# Fitting a nanobody to a bacterial DUF1579 domain-containing protein

The nanobody covers two kinds of surface on its target, a bacterial DUF1579 domain-containing protein: strands rich in aromatic side chains, and loops rich in acidic and small residues.

Target: MLQIASSRAPAPVRTSFAAVALLTLAAGPIAAQPSPLHDPLLDRLIGEWVLEGTIEGAQVTHDVLIDRVLGQHYVRIHEVARERDSTGATAYEAIVFIGWDESSQRYACLWLDSTGGEGISGQAIGYGEASGDSIPLVFHFPDGSPFYNTFLYDRAADTWQWHLDGEVDGQRQPFARVTLSRTR

Starting nanobody: QVQLQESGGGLVAAGGSLRLSCAASGNDISLYTMGWYRQAPGKERELVASISGSGRTNYADSVKGRFTISRDNAKNTVYLAMASLKPEDTAVYYCAAARPGWRTYGTLRESSVDYWGQGTQVTVSS

Co-folded model of the target and the binder:
């Protein structure tokens, strides 16, 4: 007879937050694996941030709020530039959702911003997997060319860097280099 | 406010050349994505060419190899060099500017345009 695999539930990666409920006895079976969306790395995004750095060489400062929304099924990023355009409106605003795409086993990122882009289309959705302290996401333009949006966590500083790159003739070209630092 | 002023339009024979200029005033456009749209009679306005703040260009298929977009940020000016002109190129040409953002990297969408010029007529006679 083949061995019966133990269904022991290891401690979930987030048991320290709300595991009040799930106890000793017959409970082993249903300690479901934490969703990749509740990965501790994504929890490091949550909070209020100031984004500073360069976009196409121009110095920028944006306010960023990141929280879990819609039953905590999504991470939402709300980014608002402090700069104003020549009409007096904010120079840039984005509302971004990160969720888990079960069919492809990847994070899916819907990026909507004040440029409008291709609207709500496949080009607004990027995919990627966490790798160490990095979340590299790839988006595609209508012509198939890639755009790279990588979130890099610095554990020592408790900061994030966002590296946004396009591609010209097969070579990555910097679009933005920005750092997120927590507000008080 | 940014004002965009086109010049260089006119009447030209088929096979000829023109150079359009778009001078900006009121704000530095060096980081804006700039572009040229055209609208022929009875047709929708269409993107002809765009150039990003970092110099990446995009062209409509109908003009590739014949038109060249460029920018001179020191003069706050964008150019469209048009060669091998065809009667089908007859249109009003509009300069356009859009704020930078990655979702419009590599092209300029009409819905993202913050500023329009008044337009300049290009007429290509057969």
């Amino acid at each position: 007879m083949l061995q019966i695999a133990s269904s022991r539930a290891p401690a979930p990666v987030r048991t320290s937050f709300a595991a009040v409920a799930l106890l000793t006895l017959a409970a082993g079976p249903i300690a479901a694996q934490p969703s990749p969306l509740h990965d501790p790395l994504l929890d490091r995004l949550i909070g209020e941030w100031v984004l500073e750095g360069t976009i196409e060489g121009a110095q920028v400062t944006h306010d960023v709020l990141i929280d879990r929304v819609l039953g905590q099924h999504y991470v939402r990023i709300h980014e608002v530039a402090r700069e104003r355009d020549s009409t007096g409106a904010t120079a840039y605003e984005a509302i971004v959702f990160i969720g888990w795409d079960e069919s492809s086993q990847r994070y899916a990122c819907l990026w909507l911003d004040s440029t409008g882009g291709e609207g709500i289309s496949g080009q607004a959705i990027g995919y990627g997997e966490a790798s160490g302290d990095s979340i590299p996401l790839v988006f595609h333009f209508p012509d198939g060319s890639p755009f790279y949006n990588t979130f890099l966590y610095d554990r020592a500083a408790d900061t994030w860097q966002w590296h946004l790159d396009g591609e010209v003739d097969g070579q990555r070209q910097p679009f933005a280099r920005v750092t997120l630092s927590r507000t008080r | 406010q940014v004002q965009l002023q086109e010049s260089g339009g006119g009447l030209v024979a088929a096979g000829g050349s023109l150079r359009l200029s778009c001078a900006a005033s009121g704000n530095d456009i060096s980081l804006y994505t700039m572009g040229w749209y055209r609208q022929a009679p009875g047709k929708e306005r269409e993107l002809v060419a765009s150039i990003s703040g970092s110099g990446r260009t995009n062209y409509a298929d109908s003009v590739k190899g014949r038109f060249t977009i460029s920018r001179d940020n020191a003069k706050n000016t964008v150019y469209l060099a048009m060669a091998s002109l065809k009667p089908e190129d007859t249109a009003v040409y509009y300069c356009a500017a859009a704020r930078p953002g990655w979702r419009t990297y590599g092209t300029l969408r009409e819905s993202s345009v913050d500023y329009w010029g008044q337009g300049t007529q290009v007429t290509v006679s057969s």

Every structure and binding outcome here is a prediction from modeling, not a measurement. Numbering is sequential along each chain, without an antibody scheme. Swaps are always in the binder, and each design is built on and compared with the best so far, the incumbent.

## Y32W + R109I

Y32 in CDR1 grazes target S86. R109 in CDR3 forms a salt bridge with target E118 and hydrogen-bonds to the G117 backbone. What is the expected binding outcome of Y32W + R109I?

Result: Probably diminished binding. I109 still touches target G117 and E118 but makes neither polar interaction, and W32 finds no lasting partner. The lost charge pair is a likely cause, though neither swap is tested alone.

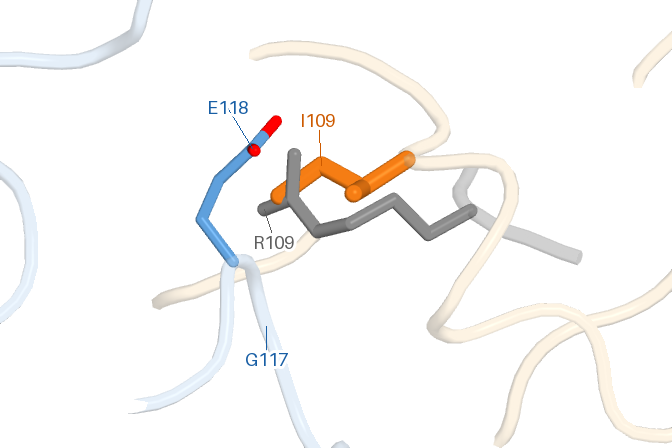
R109I beside target G117 and E118, with the old side chain gray, the new one orange and target residues blue. The close-ups each come from a single predicted structure, whose polar contacts are dashed; some don't hold up in repeat predictions, and the text doesn't count them.

## S112W

S112 in CDR3 rests against target T115 and hydrogen-bonds to its backbone. Does S112W lose or gain affinity relative to the incumbent?

Result: It loses a great deal of predicted affinity. The binder cannot be placed reliably, so there are no new contacts to read. Tryptophan may be too bulky for the loop as it sits in this design.

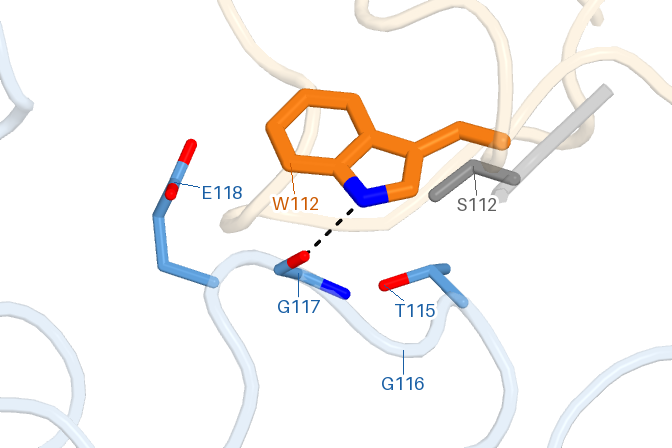
S112W with target T115, G116, G117 and E118.

## L31Y + Y105W

L31 in CDR1 touches target E56 and A58, while Y105 in CDR3 lies against target F141, F147, G166 and F175. Is L31Y + Y105W affinity-enhancing, affinity-reducing or neutral?

Result: Predicted to be about neutral, so the starting design stays. W105 keeps the tyrosine's partners and adds target V168, while Y31 keeps only A58. The swaps may each matter little, or they may cancel.

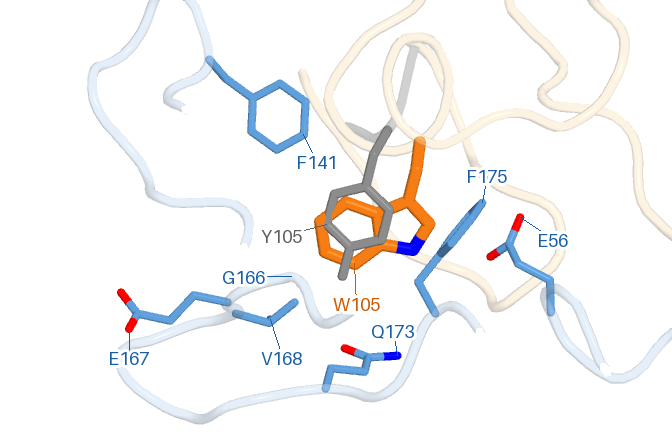
Y105W with target residues including F141, G166, V168 and F175.

## T104I

T104 in CDR3 only brushes target T115 and G117. Does T104I raise, lower or preserve binding?

Result: It sharply lowers predicted binding, and no dependable arrangement of the complex emerges. The sparse contacts do not explain this. Threonine's hydroxyl or smaller size may help shape the loop.

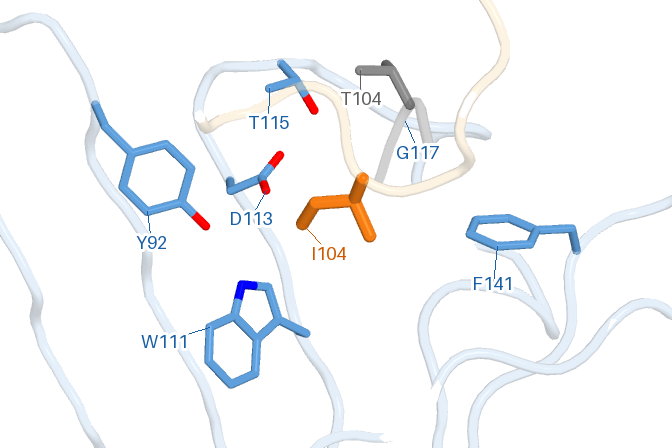
T104I laid onto the earlier design's pose, near target W111, D113, T115 and G117.

## L31F

Binder L31 sits against target E56 and A58. For binding, is L31F an upgrade or a downgrade?

Result: A predicted upgrade, and the new incumbent. F31 keeps both partners, and binder P100 now meets target I55, E56 and F175, although binder W102 and R103 shed some contacts. The larger, flat ring may settle the neighboring CDR3 against the target.

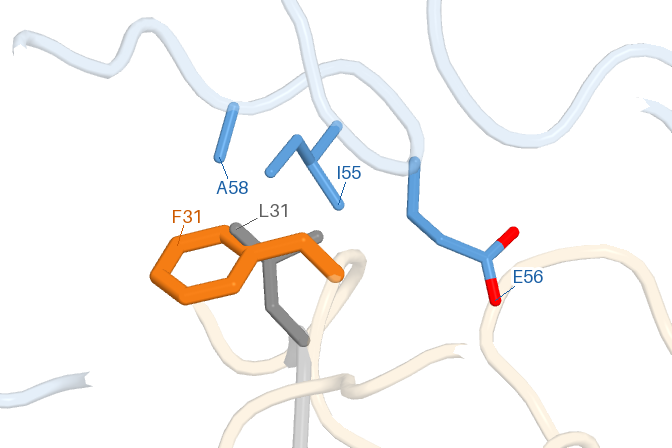
L31F beside target I55, E56 and A58.

## P100I + Y105W

In CDR3, P100 touches target I55, E56 and F175, and Y105 touches target F141, F147, G166 and F175. Does P100I + Y105W hurt binding?

Result: No, it is predicted to help, and both swaps join F31 in the incumbent. I100 keeps target E56 and F175, while W105 adds E167 and V168. The binder shifts, bringing its N27 to target D85 and S86 and costing its R56 a salt bridge with target D143. Broader coverage of the strands may contribute, but Y105W brings no net gain alongside L31Y, so neither swap can take sole credit.

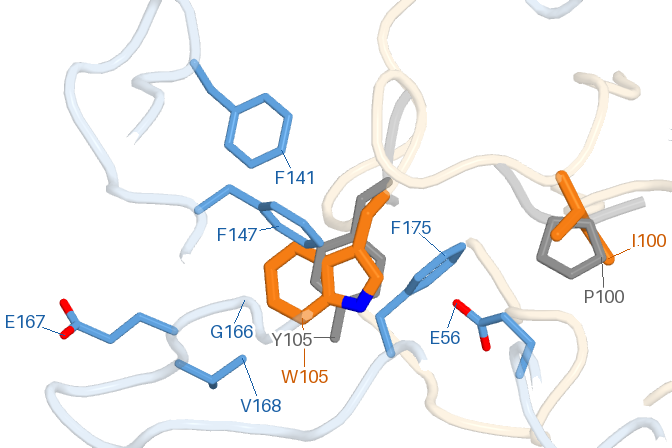
P100I and Y105W with target E56, F141, F147, E167, V168 and F175.

## N27L + S112W

N27 in CDR1 hydrogen-bonds to target D85 and the S86 backbone. Binder S112 now hydrogen-bonds to target E118. What binding outcome should we expect from N27L + S112W?

Result: Probably diminished binding, by prediction. L27 has no stable contact, while W112 lies against target G117 and bonds to its backbone. Leucine cannot replace asparagine's side-chain hydrogen bonds, which may account for the decline, but either swap could contribute.

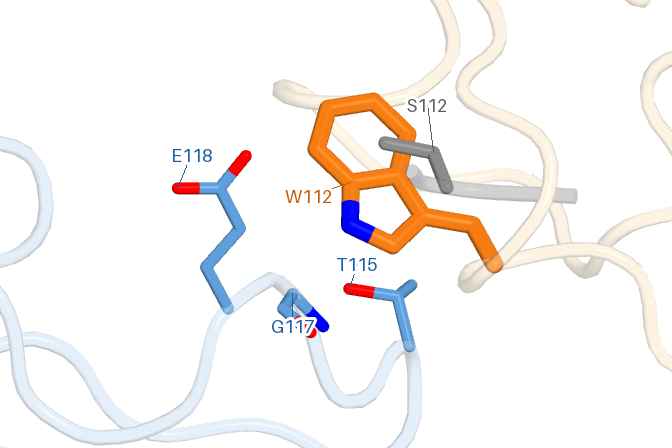
S112W near target T115, G117 and E118.

## D28G + F31S

In CDR1, D28 skims target S86, and F31 now leans on target D85 and A91. Does D28G + F31S lose or gain affinity against the incumbent?

Result: It is predicted to lose heavily. Neither new residue holds on to the target, and binder N27 loses its hydrogen bond to target D85. Serine probably leaves the ring's space empty, and glycine may loosen the loop.

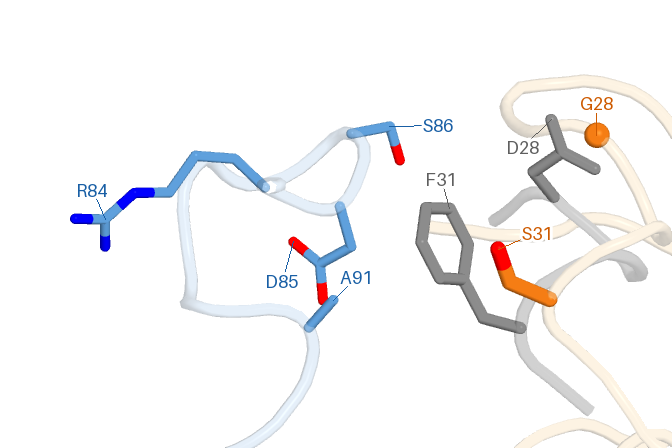
D28G and F31S with target R84, D85, S86 and A91.

## G101S + W102Y

In CDR3, G101 lightly touches target T115 and F175, and W102 nestles among target W111, F139, F147, L164 and F175. Would you class G101S + W102Y as affinity-enhancing, affinity-reducing or neutral?

Result: Strongly affinity-reducing in the model. S101 gains hydrogen bonds to target D113 and T115, but Y102 no longer reaches L164 or F175. The new bonds apparently cannot make up for a less well filled hydrophobic pocket, and losing glycine may also strain the loop.

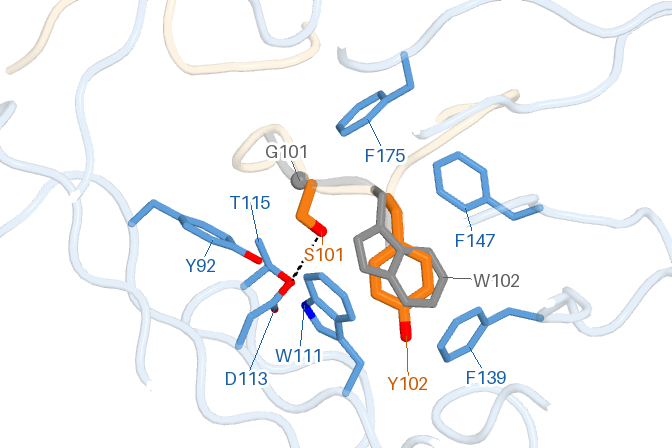
G101S and W102Y with target W111, D113, T115, F139, F147 and F175.

## R99F

R99 in CDR3 forms a salt bridge with target D85, hydrogen-bonds to the T90 and A91 backbones and touches T115. Consider R99F: does it raise, lower or preserve binding?

Result: It lowers predicted binding. F99 fits against target A91, Y92 and T115 but makes none of those polar interactions. This acidic loop seems better served by a side chain that donates hydrogen bonds.

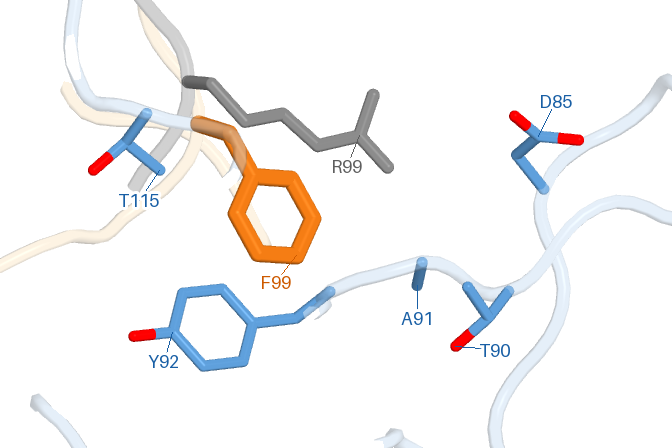
R99F with target D85, T90, A91, Y92 and T115.

## S54Q

S54 in CDR2 hydrogen-bonds to target E56 through both its backbone and its hydroxyl. Is S54Q an upgrade or a downgrade for binding?

Result: A predicted downgrade. Q54 still touches target E56 and bonds to it backbone to backbone, but the side-chain bond is gone. Serine's short reach probably places its donor at the carboxylate, where glutamine overshoots.

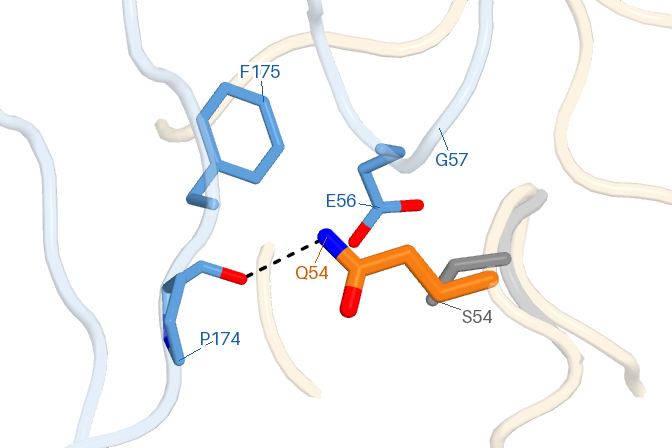
S54Q with target E56, G57, P174 and F175.

## G53T + S54L

In CDR2, G53 makes only glancing contact with target E56, which S54 holds by hydrogen bonds. Does G53T + S54L hurt binding?

Result: Yes, it badly hurts predicted binding. T53 bonds to the backbone of target E56, but L54 merely rests against E56 and G57. Binder N27 also lets go of target D85 and S86. A greasy side chain likely suits the carboxylate poorly, though replacing glycine may add to the cost.

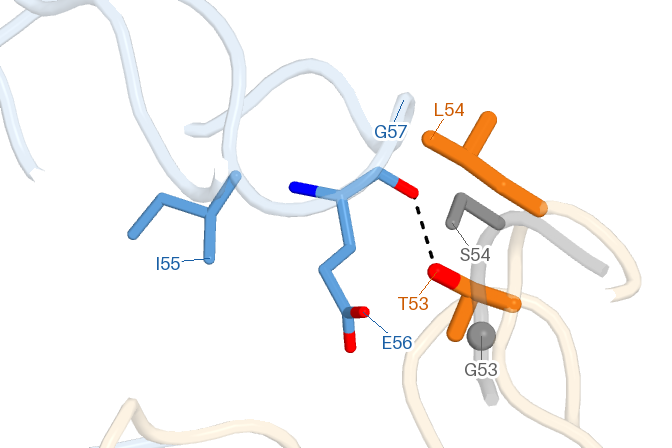
G53T and S54L beside target I55, E56 and G57.

## S54H + G101L

Binder S54 bonds to target E56, and binder G101 sits just within reach of target T115 and F175. Is affinity lost or gained with S54H + G101L?

Result: Much of the predicted affinity is lost, and the model settles on no trustworthy placement. Both swaps put bulk where a small residue sits, so crowding is plausible, but no contacts can confirm it.

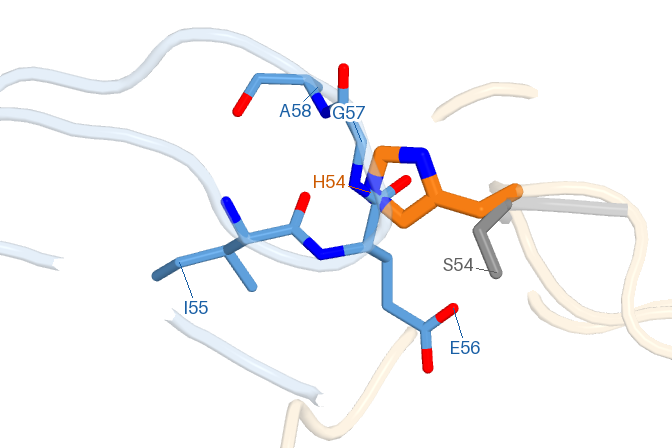
S54H laid onto the earlier design's pose, with target I55, E56, G57 and A58.

## W102L

Binder W102 occupies the pocket of target W111, F139, F147, L164 and F175. Is W102L affinity-enhancing, affinity-reducing or neutral?

Result: Predicted to be strongly affinity-reducing. Of those partners, L102 keeps only F147. This lone swap suggests that being hydrophobic is not enough. As the tyrosine design also hints, the pocket seems to need tryptophan's breadth.

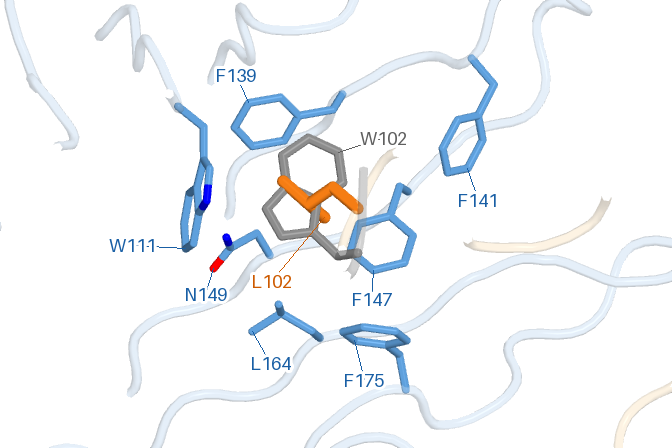
W102L among target W111, F139, F141, F147, L164 and F175.

## T33I + S112W

T33 in CDR1 has no persistent target contact, and binder S112 hydrogen-bonds to target E118. Does T33I + S112W raise, lower or preserve binding?

Result: It raises predicted binding, and both swaps enter the incumbent. W112 lies on target G117 and bonds to its backbone, while I33 stays off the interface. Binder Q1, V2 and G26 take over from N27 at target D85 and S86.

W112 makes the same contacts in the losing design with N27L, so they alone do not explain the gain. I33 may help indirectly, by supporting the binder's loops.

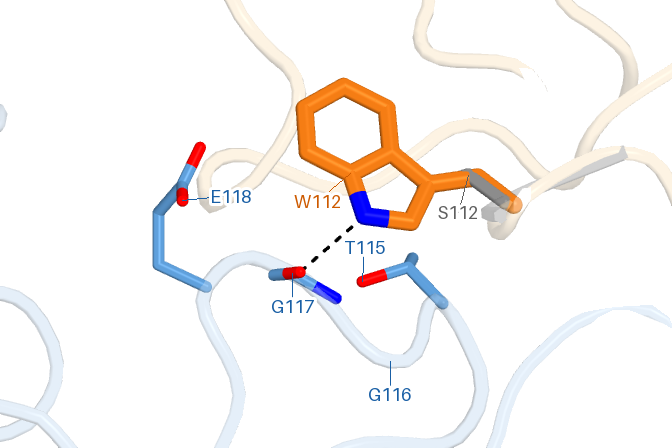
S112W with the old binder laid onto the new pose, beside target T115, G116, G117 and E118.

## R99H + Y115W

In CDR3, R99 now bonds to the backbone of target T90 and touches A91, while Y115 hydrogen-bonds to target D85. For binding, is R99H + Y115W an upgrade or a downgrade?

Result: A predicted downgrade. H99 bonds to the backbone of target A91 instead, W115 scarcely reaches D85, and binder Q1 and V2 lose their hold on that loop. Giving up arginine's charge, tyrosine's hydroxyl or both probably worsens the match to this acidic patch.

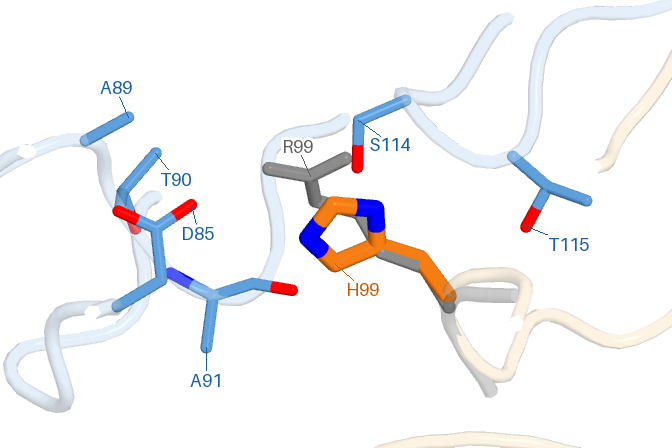
R99H with target D85, T90, A91 and T115.

## What this target wants from a binder

The best design carries L31F + T33I + P100I + Y105W + S112W. It is predicted to bind far better than the start, and its interface is modeled with confidence.

Best design: QVQLQESGGGLVAAGGSLRLSCAASGNDISFYIMGWYRQAPGKERELVASISGSGRTNYADSVKGRFTISRDNAKNTVYLAMASLKPEDTAVYYCAAARIGWRTWGTLRESWVDYWGQGTQVTVSS

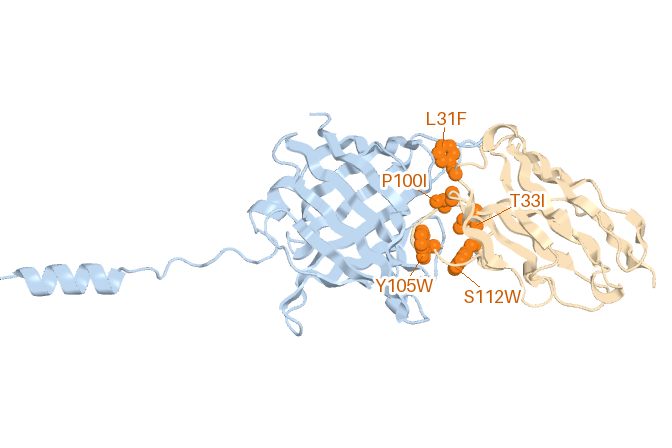
The whole final complex, with the target pale blue, the binder pale orange and the side chains that differ from the start as orange spheres.

On the target's strands, the predictions favor broad hydrophobic side chains from CDR3. Binder W102 fills the pocket of target W111, F139, F141, F147, L164 and F175. Binder I100 and W105, favored as a pair, pack around target F175. In CDR1, phenylalanine at 31 helps on its own and ends up against target A58, V60, E83 and A91.

On the acidic loops, the predictions favor polar partners: binder S54 for target E56, R109 for target E118, Y115 for target D85, and R99 for the target's T90 backbone. Binder R103, never swapped, bonds to the backbones of target W111 and G119. Tryptophan at binder position 112 depends on context, and is favored only together with I33 and the earlier gains.

The predictions argue against shrinking binder W102, lengthening S54, or making R99 or T104 hydrophobic. Designs that enlarge G53 or G101, or shrink F31, also fare poorly, though those swaps are only tested alongside others.